The antibody Fv in this study covered a patch on a DRBM domain-containing protein from Suillus, made up of the end of the first helix, the arginine-rich stretch after it, the edge of a strand and the end of the last helix.

Target sequence: MSRYTIALNNHYQSRRRLHAVTWAEVQSGPPHALSWTMTCKVEGEVISTATANQKGVAKEEAARIACERLGIN

Starting Fv: VH: QVQLVQSGAEVKKPGASVKVSCKASGYDLTKKIIHWVRQAPGQGLEWMGETTPFLSKPTYNEKFKGKATMTRDTSTSTAYMELSSLRSEDTAVYYCTIEGGGGKGLEYWGQGTLVTVSS VL: DIVMTQTPLSLSVTPGQPASISCRSSQSLVDISGDNLLEWYLQKPGQSPKLLIYKASNRASGVPDRFSGSGSGTGFTLKISRVEAEDVGVYYCFQLFGETPTFGGGTKLEIK

Folding the sequences together gives this model.
């Protein structure tokens, strides 16, 4: 479940002293059908966003997209 | 098979600029982290910096900030490194290289571009 | 910066004999996943560097199995089980772990 999040963090923590990877989260929808939108930023630039019914799922999908876009395979 | 072809050797005078190009065949450079490495005559290898797909700013070795400017042209799948205010100590072979997937470091290398700075 | 120290600076080897090159880093190169982010490159005379070993012990594609890498943390070794004439050149260790990637100073291999 956290494969891409770990890969992304490992890449940036291994190469940078700064906390280059940051996350924004937005909860939306009615109380019985909440959704979570997670946005991945690297060095202040928005890289990816993903939405799911669970925050961890949204974060992992955003991380997957980020790894693809940043050439982290 | 990936081949990185760099622009040809240059002879420059102190104070001039040079722009080295690096083009891949068989590979989409716009999806890979690209590094630049230099080697002064008779010396070892020295990492200069990298560009990351999707990011607007390169990461430079502090030694080369202000000296080197690294860019990409996605429409031509070409990476560039410009060196400004050339001095004789900038004489070196400059390599572009592609970071490989799966933690393979600097997997593919260009043939190198000799830049000679002399009066 | 992480300082990479290679020994020896040069070695001269009779063909068919083994060779061993050492690299020490000033900091551990172990990442979050437990991998050692240490690489070995060979630069043959007049050529670009070529990746030999990544993650301390994995041979890159096309690299003969007489090359092997070992080590962890701060100490690493490249071994050539039987040196051949084509192995002549300068060997570099390299780390892509720290904030500034750095090469070792190089080890020149010659044939005796």
């Amino acid at each position: 479940m956290s494969r891409y999040t770990i890969a992304l963090n490992n890449h940036y923590q291994s190469r940078r002293r700064l906390h280059a990877v940051t996350w924004a989260e937005v909860q939306s929808g009615p109380p019985h059908a909440l959704s979570w939108t997670m946005t991945c930023k690297v060095e202040g630039e928005v890289i990816s966003t993903a939405t799911a019914n669970q925050k961890g799922v949204a974060k992992e999908e955003a991380a997957r997209i980020a790894c693809e876009r940043l050439g982290i395979n | 098979q990936v081949q990185l072809v760099q622009s040809g050797a240059e002879v420059k005078k102190p104070g001039a600029s040079v722009k080295v190009s690096c083009k891949a065949s068989g590979y989409d450079l716009t999806k890979k982290i690209i590094h630049w490495v230099r080697q002064a005559p008779g010396q070892g290898l020295e990492w200069m910096g990298e560009t990351t797909p999707f990011l607007s700013k390169p990461t430079y070795n502090e030694k080369f900030k202000g000296k080197a400017t690294m860019t990409r042209d996605t429409s031509t799948s070409t990476a560039y490194m410009e060196l400004s205010s050339l001095r004789s100590e900038d004489t070196a072979v400059y390599y572009c290289t592609i970071e490989g997937g799966g933690g393979k470091g600097l997997e593919y290398w260009g043939q190198g571009t000799l830049v000679t700075v002399s009066s | 910066d992480i300082v990479m120290t290679q020994t020896p600076l040069s070695l001269s080897v009779t063909p068919g004999q083994p060779a061993s090159i050492s690299c020490r880093s000033s900091q551990s190169l172990v990442d979050i996943s437990g991998d050692n982010l240490l690489e070995w490159y060979l630069q043959k005379p007049g050529q670009s560097p070529k990746l030999l070993i990544y993650k301390a012990s994995n041979r890159a594609s096309g690299v003969p199995d007489r090359f092997s890498g070992s080590g962890s943390g701060t100490g690493f070794t490249l071994k050539i089980s039987r040196v051949e004439a084509e192995d002549v050149g300068v060997y570099y260790c390299f780390q892509l772990f720290g904030e500034t990637p750095t090469f070792g100073g190089g080890t020149k291999l010659e044939i005796k």

All structures and binding effects described here were calculated, and only experiments could confirm them. Numbering runs sequentially along each chain, not by an antibody scheme. Binder residues are marked VH or VL, and unmarked residues belong to the target.

At the start, CDR-H2 lay against V42, E45, I47, R69 and L70, while CDR-H3 reached R15 and N73. CDR-L1 met N10 and Q13, and CDR-L3 met S14 and R15. Each variant was made from, and compared with, the best design so far, called the parent.

## Variant 1: VH T59I

VH T59I, in CDR-H2, was predicted to be tolerated, leaving binding about the same. The threonine had no steady target contact, whereas isoleucine packed against R17. That added contact brought no clear benefit, and the starting design remained the parent.

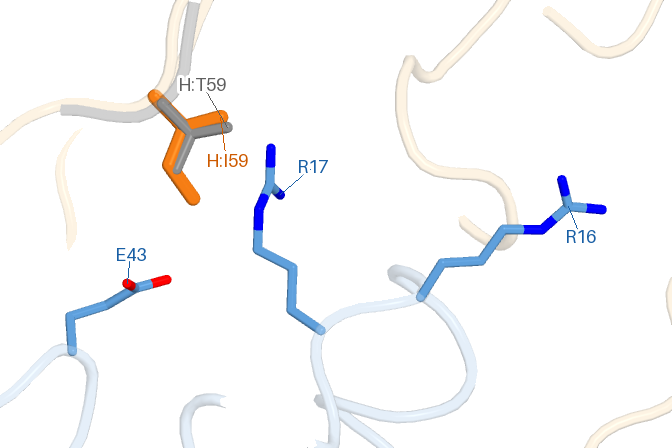
VH T59I near target R16, R17 and E43, with the old side chain in gray, the new one in orange and target residues in blue. Each close-up shows one of several predicted models, with close polar atoms joined by dashes; only those that persist from model to model count as bonds in the text.

## Variant 2: VH T59D

Aspartate at the same position, VH T59D, was also predicted to leave binding essentially unchanged. It formed a salt bridge with R17 but sat close to the negatively charged E43, so attraction and repulsion may have cancelled. The mutation was not kept.

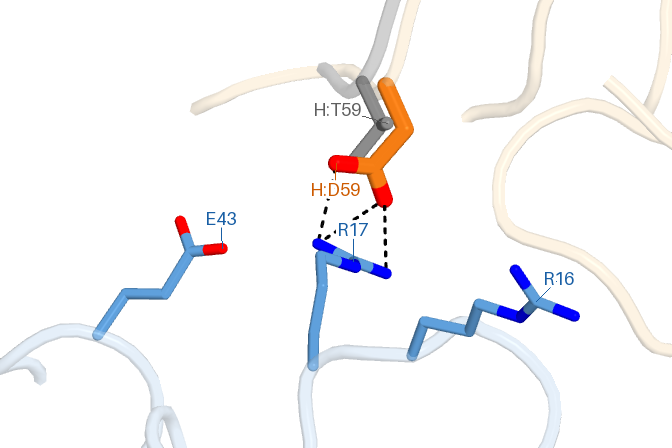
VH T59D beside target R16, R17 and E43.

## Variant 3: VL I32Q

In CDR-L1, VL I32Q was predicted to be neutral. Isoleucine had packed on N10 and Q13, with a backbone hydrogen bond to N10. Glutamine packed on Q13 and hydrogen-bonded to it, but the N10 contacts disappeared, as did those of VL D31. VH L55 also lost its packing on E45. The gains and losses seemed to balance, and the parent stayed.

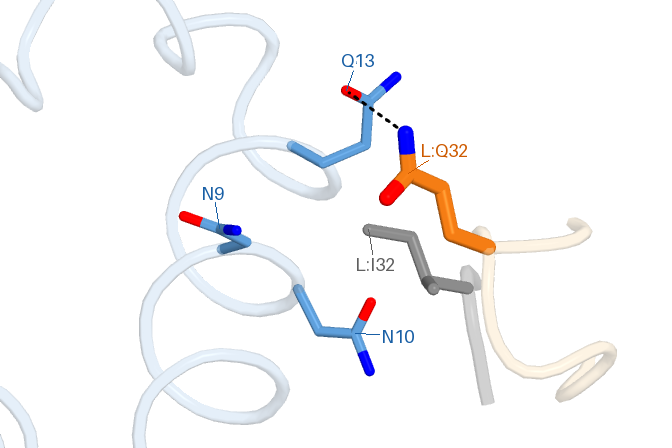
VL I32Q with target N9, N10 and Q13.

## Variant 4: VL D31N, I32F and L96A

Together, VL D31N, I32F and L96A were predicted to strengthen binding. VL F32 packed on Q13 and L18, and the backbone hydrogen bond at this position moved from N10 to Q13. The other two positions loosened their hold. VL N31 only brushed N10 and Q13, where aspartate had packed on and hydrogen-bonded to N10, and VL A96 in CDR-L3 grazed S14 and R15, where leucine had packed on R15.

Elsewhere, VH T59 gained packing on R17, VL L37 packed on S14, and VH G102 formed a backbone hydrogen bond with I72. The Fv may have settled differently on the target, though no single mutation could be credited. All three were carried into the new parent.

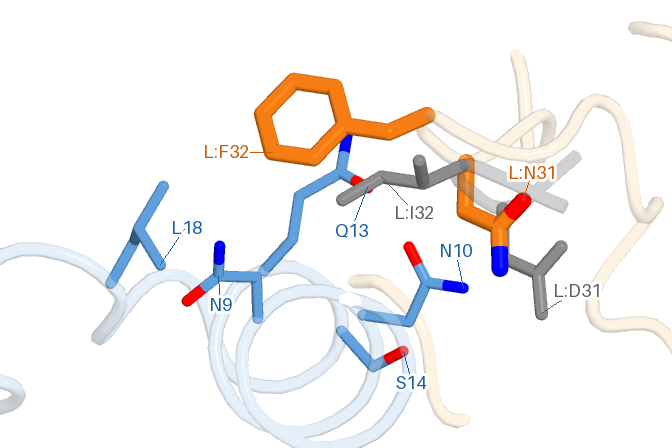
VL I32F and D31N among target N9, N10, Q13, S14 and L18.

## Variant 5: VH T59I

On the new parent, VH T59I was predicted to boost binding. Threonine had by now been packing on R17 and hydrogen-bonding to it. Isoleucine gave up the hydrogen bond but packed on both R15 and R17, while VL L37 lost its packing on S14.

Arginine has a stretch of nonpolar carbons that a hydrophobic side chain can lie against. Reaching R15 as well may explain why a mutation that was neutral in variant 1 helped here. This variant became the parent.

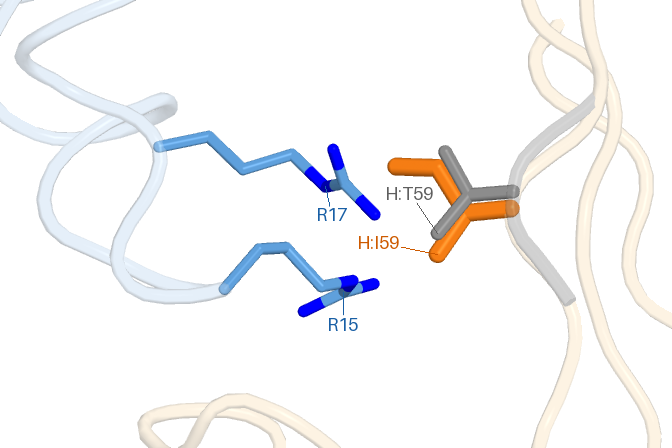
VH T59I next to target R15 and R17.

## Variant 6: VH L55V, VL F32Y and VL E99D

Combining VH L55V, VL F32Y and VL E99D was predicted to be severely damaging. In CDR-H2, leucine had spanned V42, E45 and L70, but the shorter valine reached only V42. VL Y32 kept the Q13 contacts and lost L18. In CDR-L3, glutamate had packed on R16, whereas aspartate barely reached S14 and R15. Every site lost some packing, so the harm could not be assigned to one mutation, and none was kept.

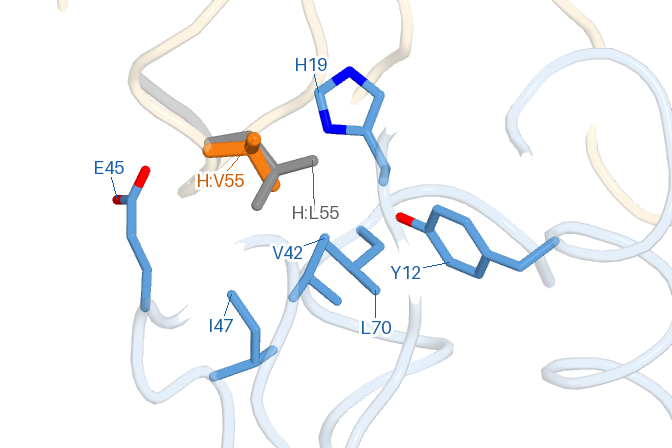
VH L55V with target Y12, H19, V42, E45, I47 and L70.

## Variant 7: VL A96E

Binding was predicted to weaken with VL A96E. Like alanine, glutamate made only glancing contact with S14 and R15, and no salt bridge appeared despite the nearby arginine. The contacts did not explain the loss, though an unpaired charge at an interface can be costly. Alanine was retained.

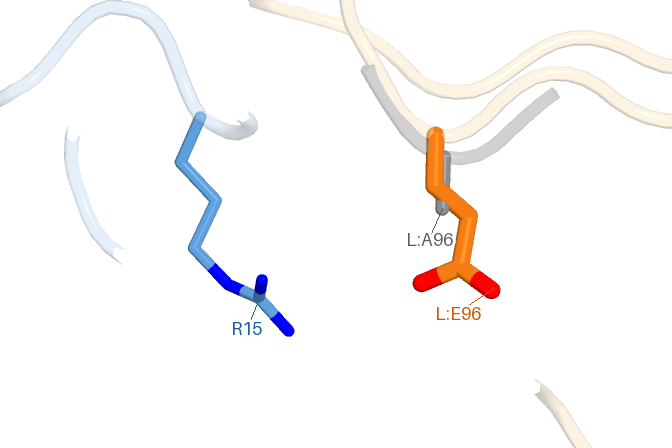
VL A96E near target R15.

## Variant 8: VH G101H

VH G101H, in CDR-H3, was predicted to destabilize the complex. Glycine had only skimmed I72 and N73. Histidine packed on N73, but neighbouring VH G102 lost its backbone hydrogen bond with I72. A side chain here probably disturbed the way this glycine-rich loop met the target's C-terminus, and the parent was unchanged.

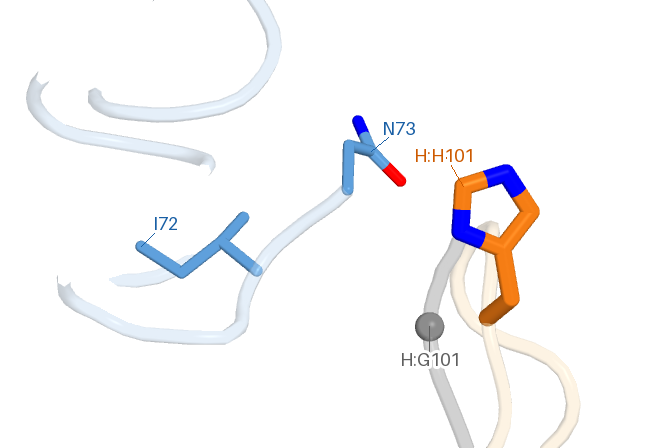
VH G101H beside target I72 and N73.

## Variant 9: VH E50L, F54P and G102D

The set VH E50L, F54P and G102D was predicted to diminish binding sharply. In the parent, VH E50 packed on R15 and formed a salt bridge with it, VH F54 packed on I47 and R69, and VH G102 bonded to the I72 backbone. The variant could not be placed on the target with confidence, so its contacts were unknown. Losing a charge partner, an aromatic ring or glycine's flexibility could each have mattered. All three mutations were dropped.

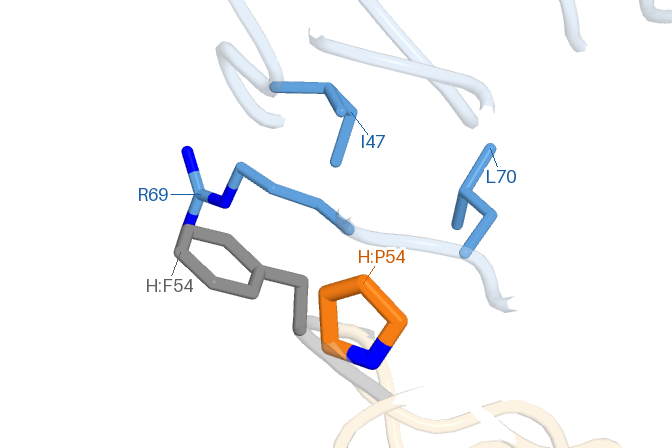
VH F54P with target I47, R69 and L70.

## Variant 10: VH T52I

A large loss of binding was predicted for VH T52I in CDR-H2. Threonine had packed on L70, and with isoleucine no reliable binding arrangement emerged. Although L70 is hydrophobic, the space beside it may have been too tight, or the threonine hydroxyl may have supported the loop's shape. Threonine stayed.

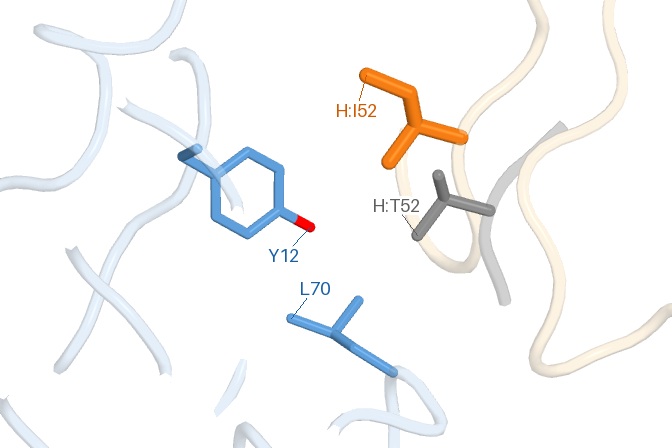
VH T52I near target Y12 and L70.

## Variant 11: VL F32A

VL F32A was predicted to destabilize the complex greatly. Alanine preserved the backbone hydrogen bond to Q13 but lost the ring's packing on Q13 and L18, and VL F97 lost its packing on Q13 too. Since isoleucine and glutamine had also packed on Q13, the position appeared to need a side chain large enough to cover that residue. Phenylalanine was kept.

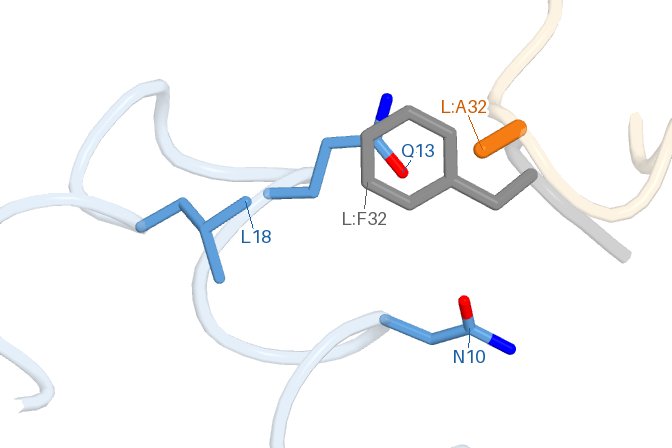
VL F32A with target N10, Q13 and L18.

## Variant 12: VH L55Y

Placing tyrosine in CDR-H2, VH L55Y, was predicted to be highly damaging. Leucine had packed on V42, E45 and L70, while tyrosine lay along V42, E43, E45 and I47 and left L70. VH I33 gained packing on G71, but the backbone hydrogen bonds from VH S56 to E45 and from VH G102 to I72 were lost.

The ring may have pushed the heavy chain out of position. Both this tyrosine and the earlier valine missed L70, which suggested that bridging V42 and L70 mattered. The parent kept its leucine.

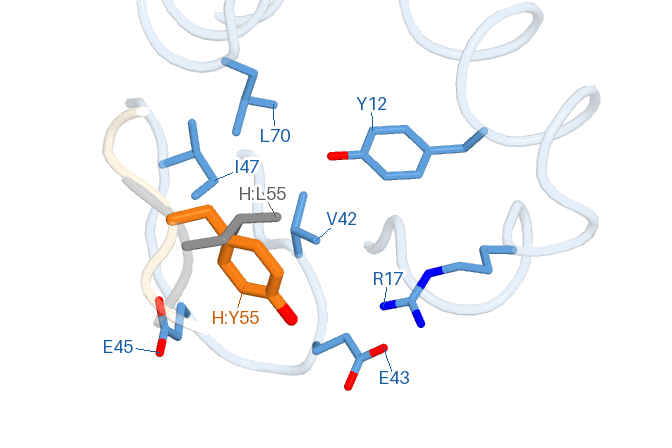
VH L55Y among target Y12, R17, V42, E43, E45, I47 and L70.

## Variant 13: VL P101I

VL P101I was predicted to weaken binding. Neither residue at this CDR-L3 position touched the target steadily, so the contacts offered no explanation. Proline may have helped hold the loop in shape, and it was retained.

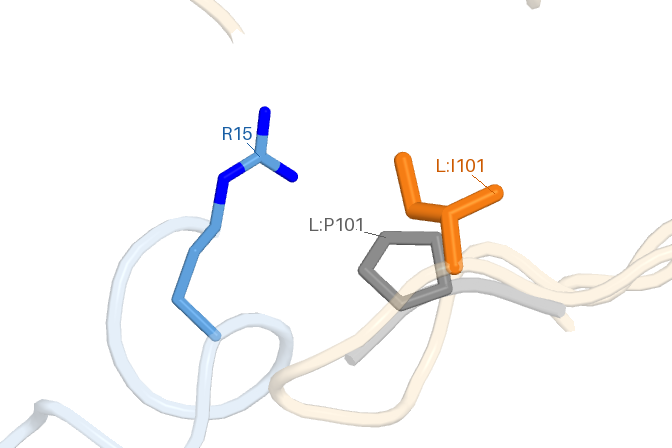
VL P101I near target R15.

## Variant 14: VL L37N

In CDR-L1, VL L37N was predicted to be advantageous. Leucine had barely met S14, and asparagine made no steady target contact. Any benefit was therefore probably indirect, perhaps through the shape of the loop or the removal of a poorly buried hydrophobic group. This variant became the parent.

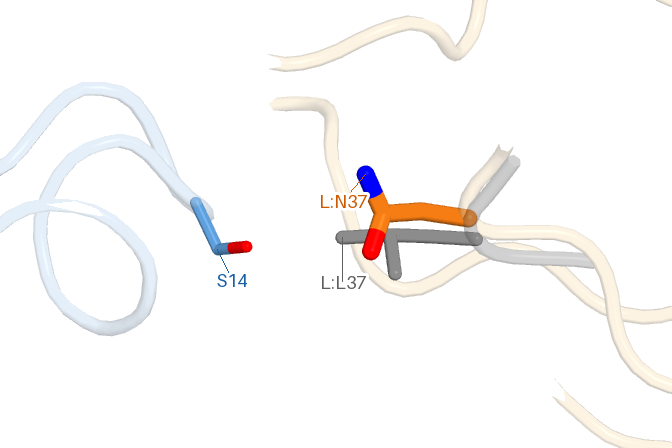
VL L37N beside target S14.

## Variant 15: VL N31F

Much weaker binding was predicted for VL N31F. Asparagine had only grazed N10 and Q13, whereas phenylalanine packed on N10, Q13 and S14. The added contact did not account for the loss, but a bulky nonpolar ring may have suited these polar residues less well than asparagine or the original aspartate. The mutation was discarded.

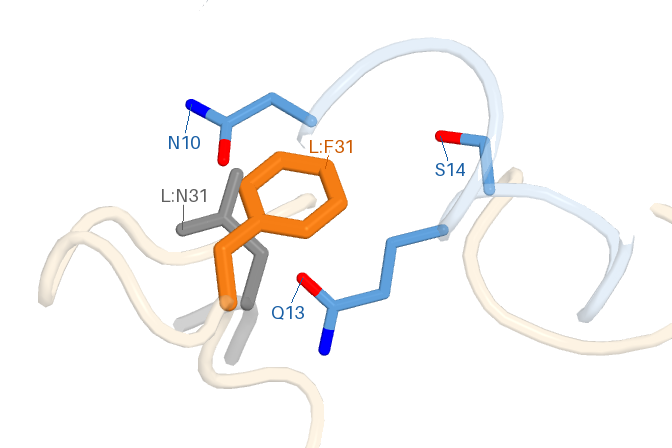
VL N31F with target N10, Q13 and S14.

## Variant 16: VH P53L

VH P53L was predicted to diminish binding. Proline had packed on L70, but leucine found no steady contact, and VH F54 lost its packing on I47. VH K31 gained packing and a salt bridge with E68, which did not compensate. Proline probably set the turn of CDR-H2 that presented VH F54 to the target, and it stayed.

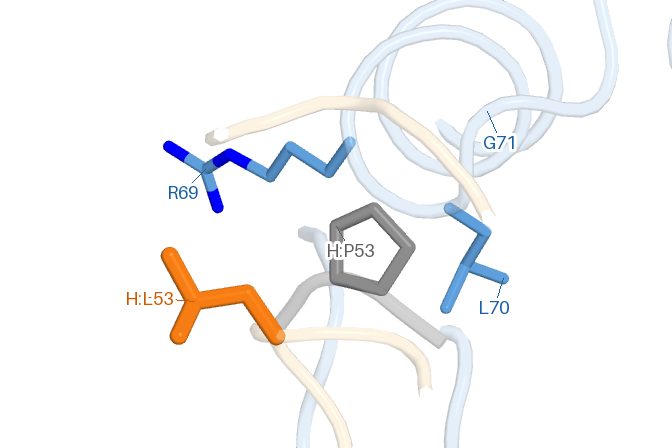
VH P53L near target R69, L70 and G71.

## The final design

Variant 14 was the best overall, carrying VH T59I and VL D31N, I32F, L37N and L96A. It was predicted to bind far more strongly than the starting Fv, with a confidently modelled interface.

Final Fv: VH: QVQLVQSGAEVKKPGASVKVSCKASGYDLTKKIIHWVRQAPGQGLEWMGETTPFLSKPIYNEKFKGKATMTRDTSTSTAYMELSSLRSEDTAVYYCTIEGGGGKGLEYWGQGTLVTVSS VL: DIVMTQTPLSLSVTPGQPASISCRSSQSLVNFSGDNNLEWYLQKPGQSPKLLIYKASNRASGVPDRFSGSGSGTGFTLKISRVEAEDVGVYYCFQAFGETPTFGGGTKLEIK

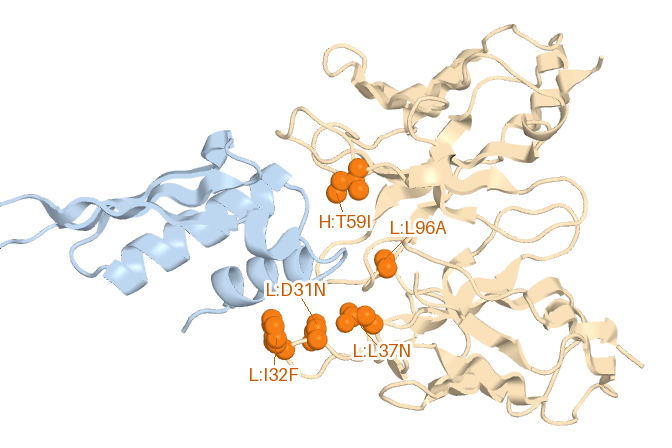
The whole final complex, with the target in pale blue, the binder in pale orange and side chains that differ from the start as orange spheres.

## What the predictions favored

On the patch formed by V42, I47, R69 and L70, the predictions favored a closely fitted CDR-H2: small VH T52 and rigid VH P53 against L70, aromatic VH F54 on I47 and R69, and VH L55 bridging V42 and L70. VH S56 added hydrogen bonds to E45. At the target's C-terminus, glycines in CDR-H3 allowed a backbone bond to I72.

In the final model, R15 was held by a salt bridge from VH E50, backbone hydrogen bonds from VL A96, F97 and G98, and packing from VL P101. VL Q27 hydrogen-bonded to R16 and VL S33 to N10. The predictions favored a hydrophobic side chain at VH 59 against R17, once the light chain had changed, and a large one such as phenylalanine at VL 32 over Q13. Small polar residues were preferred at VL 31 and 37.

The predictions disfavored extra bulk at VH 52, 55 and 101 or VL 31, alanine at VL 32, glutamate at VL 96, and replacing the prolines at VH 53 and VL 101. New contacts tended not to improve predicted binding when they came at the expense of existing packing or backbone hydrogen bonds.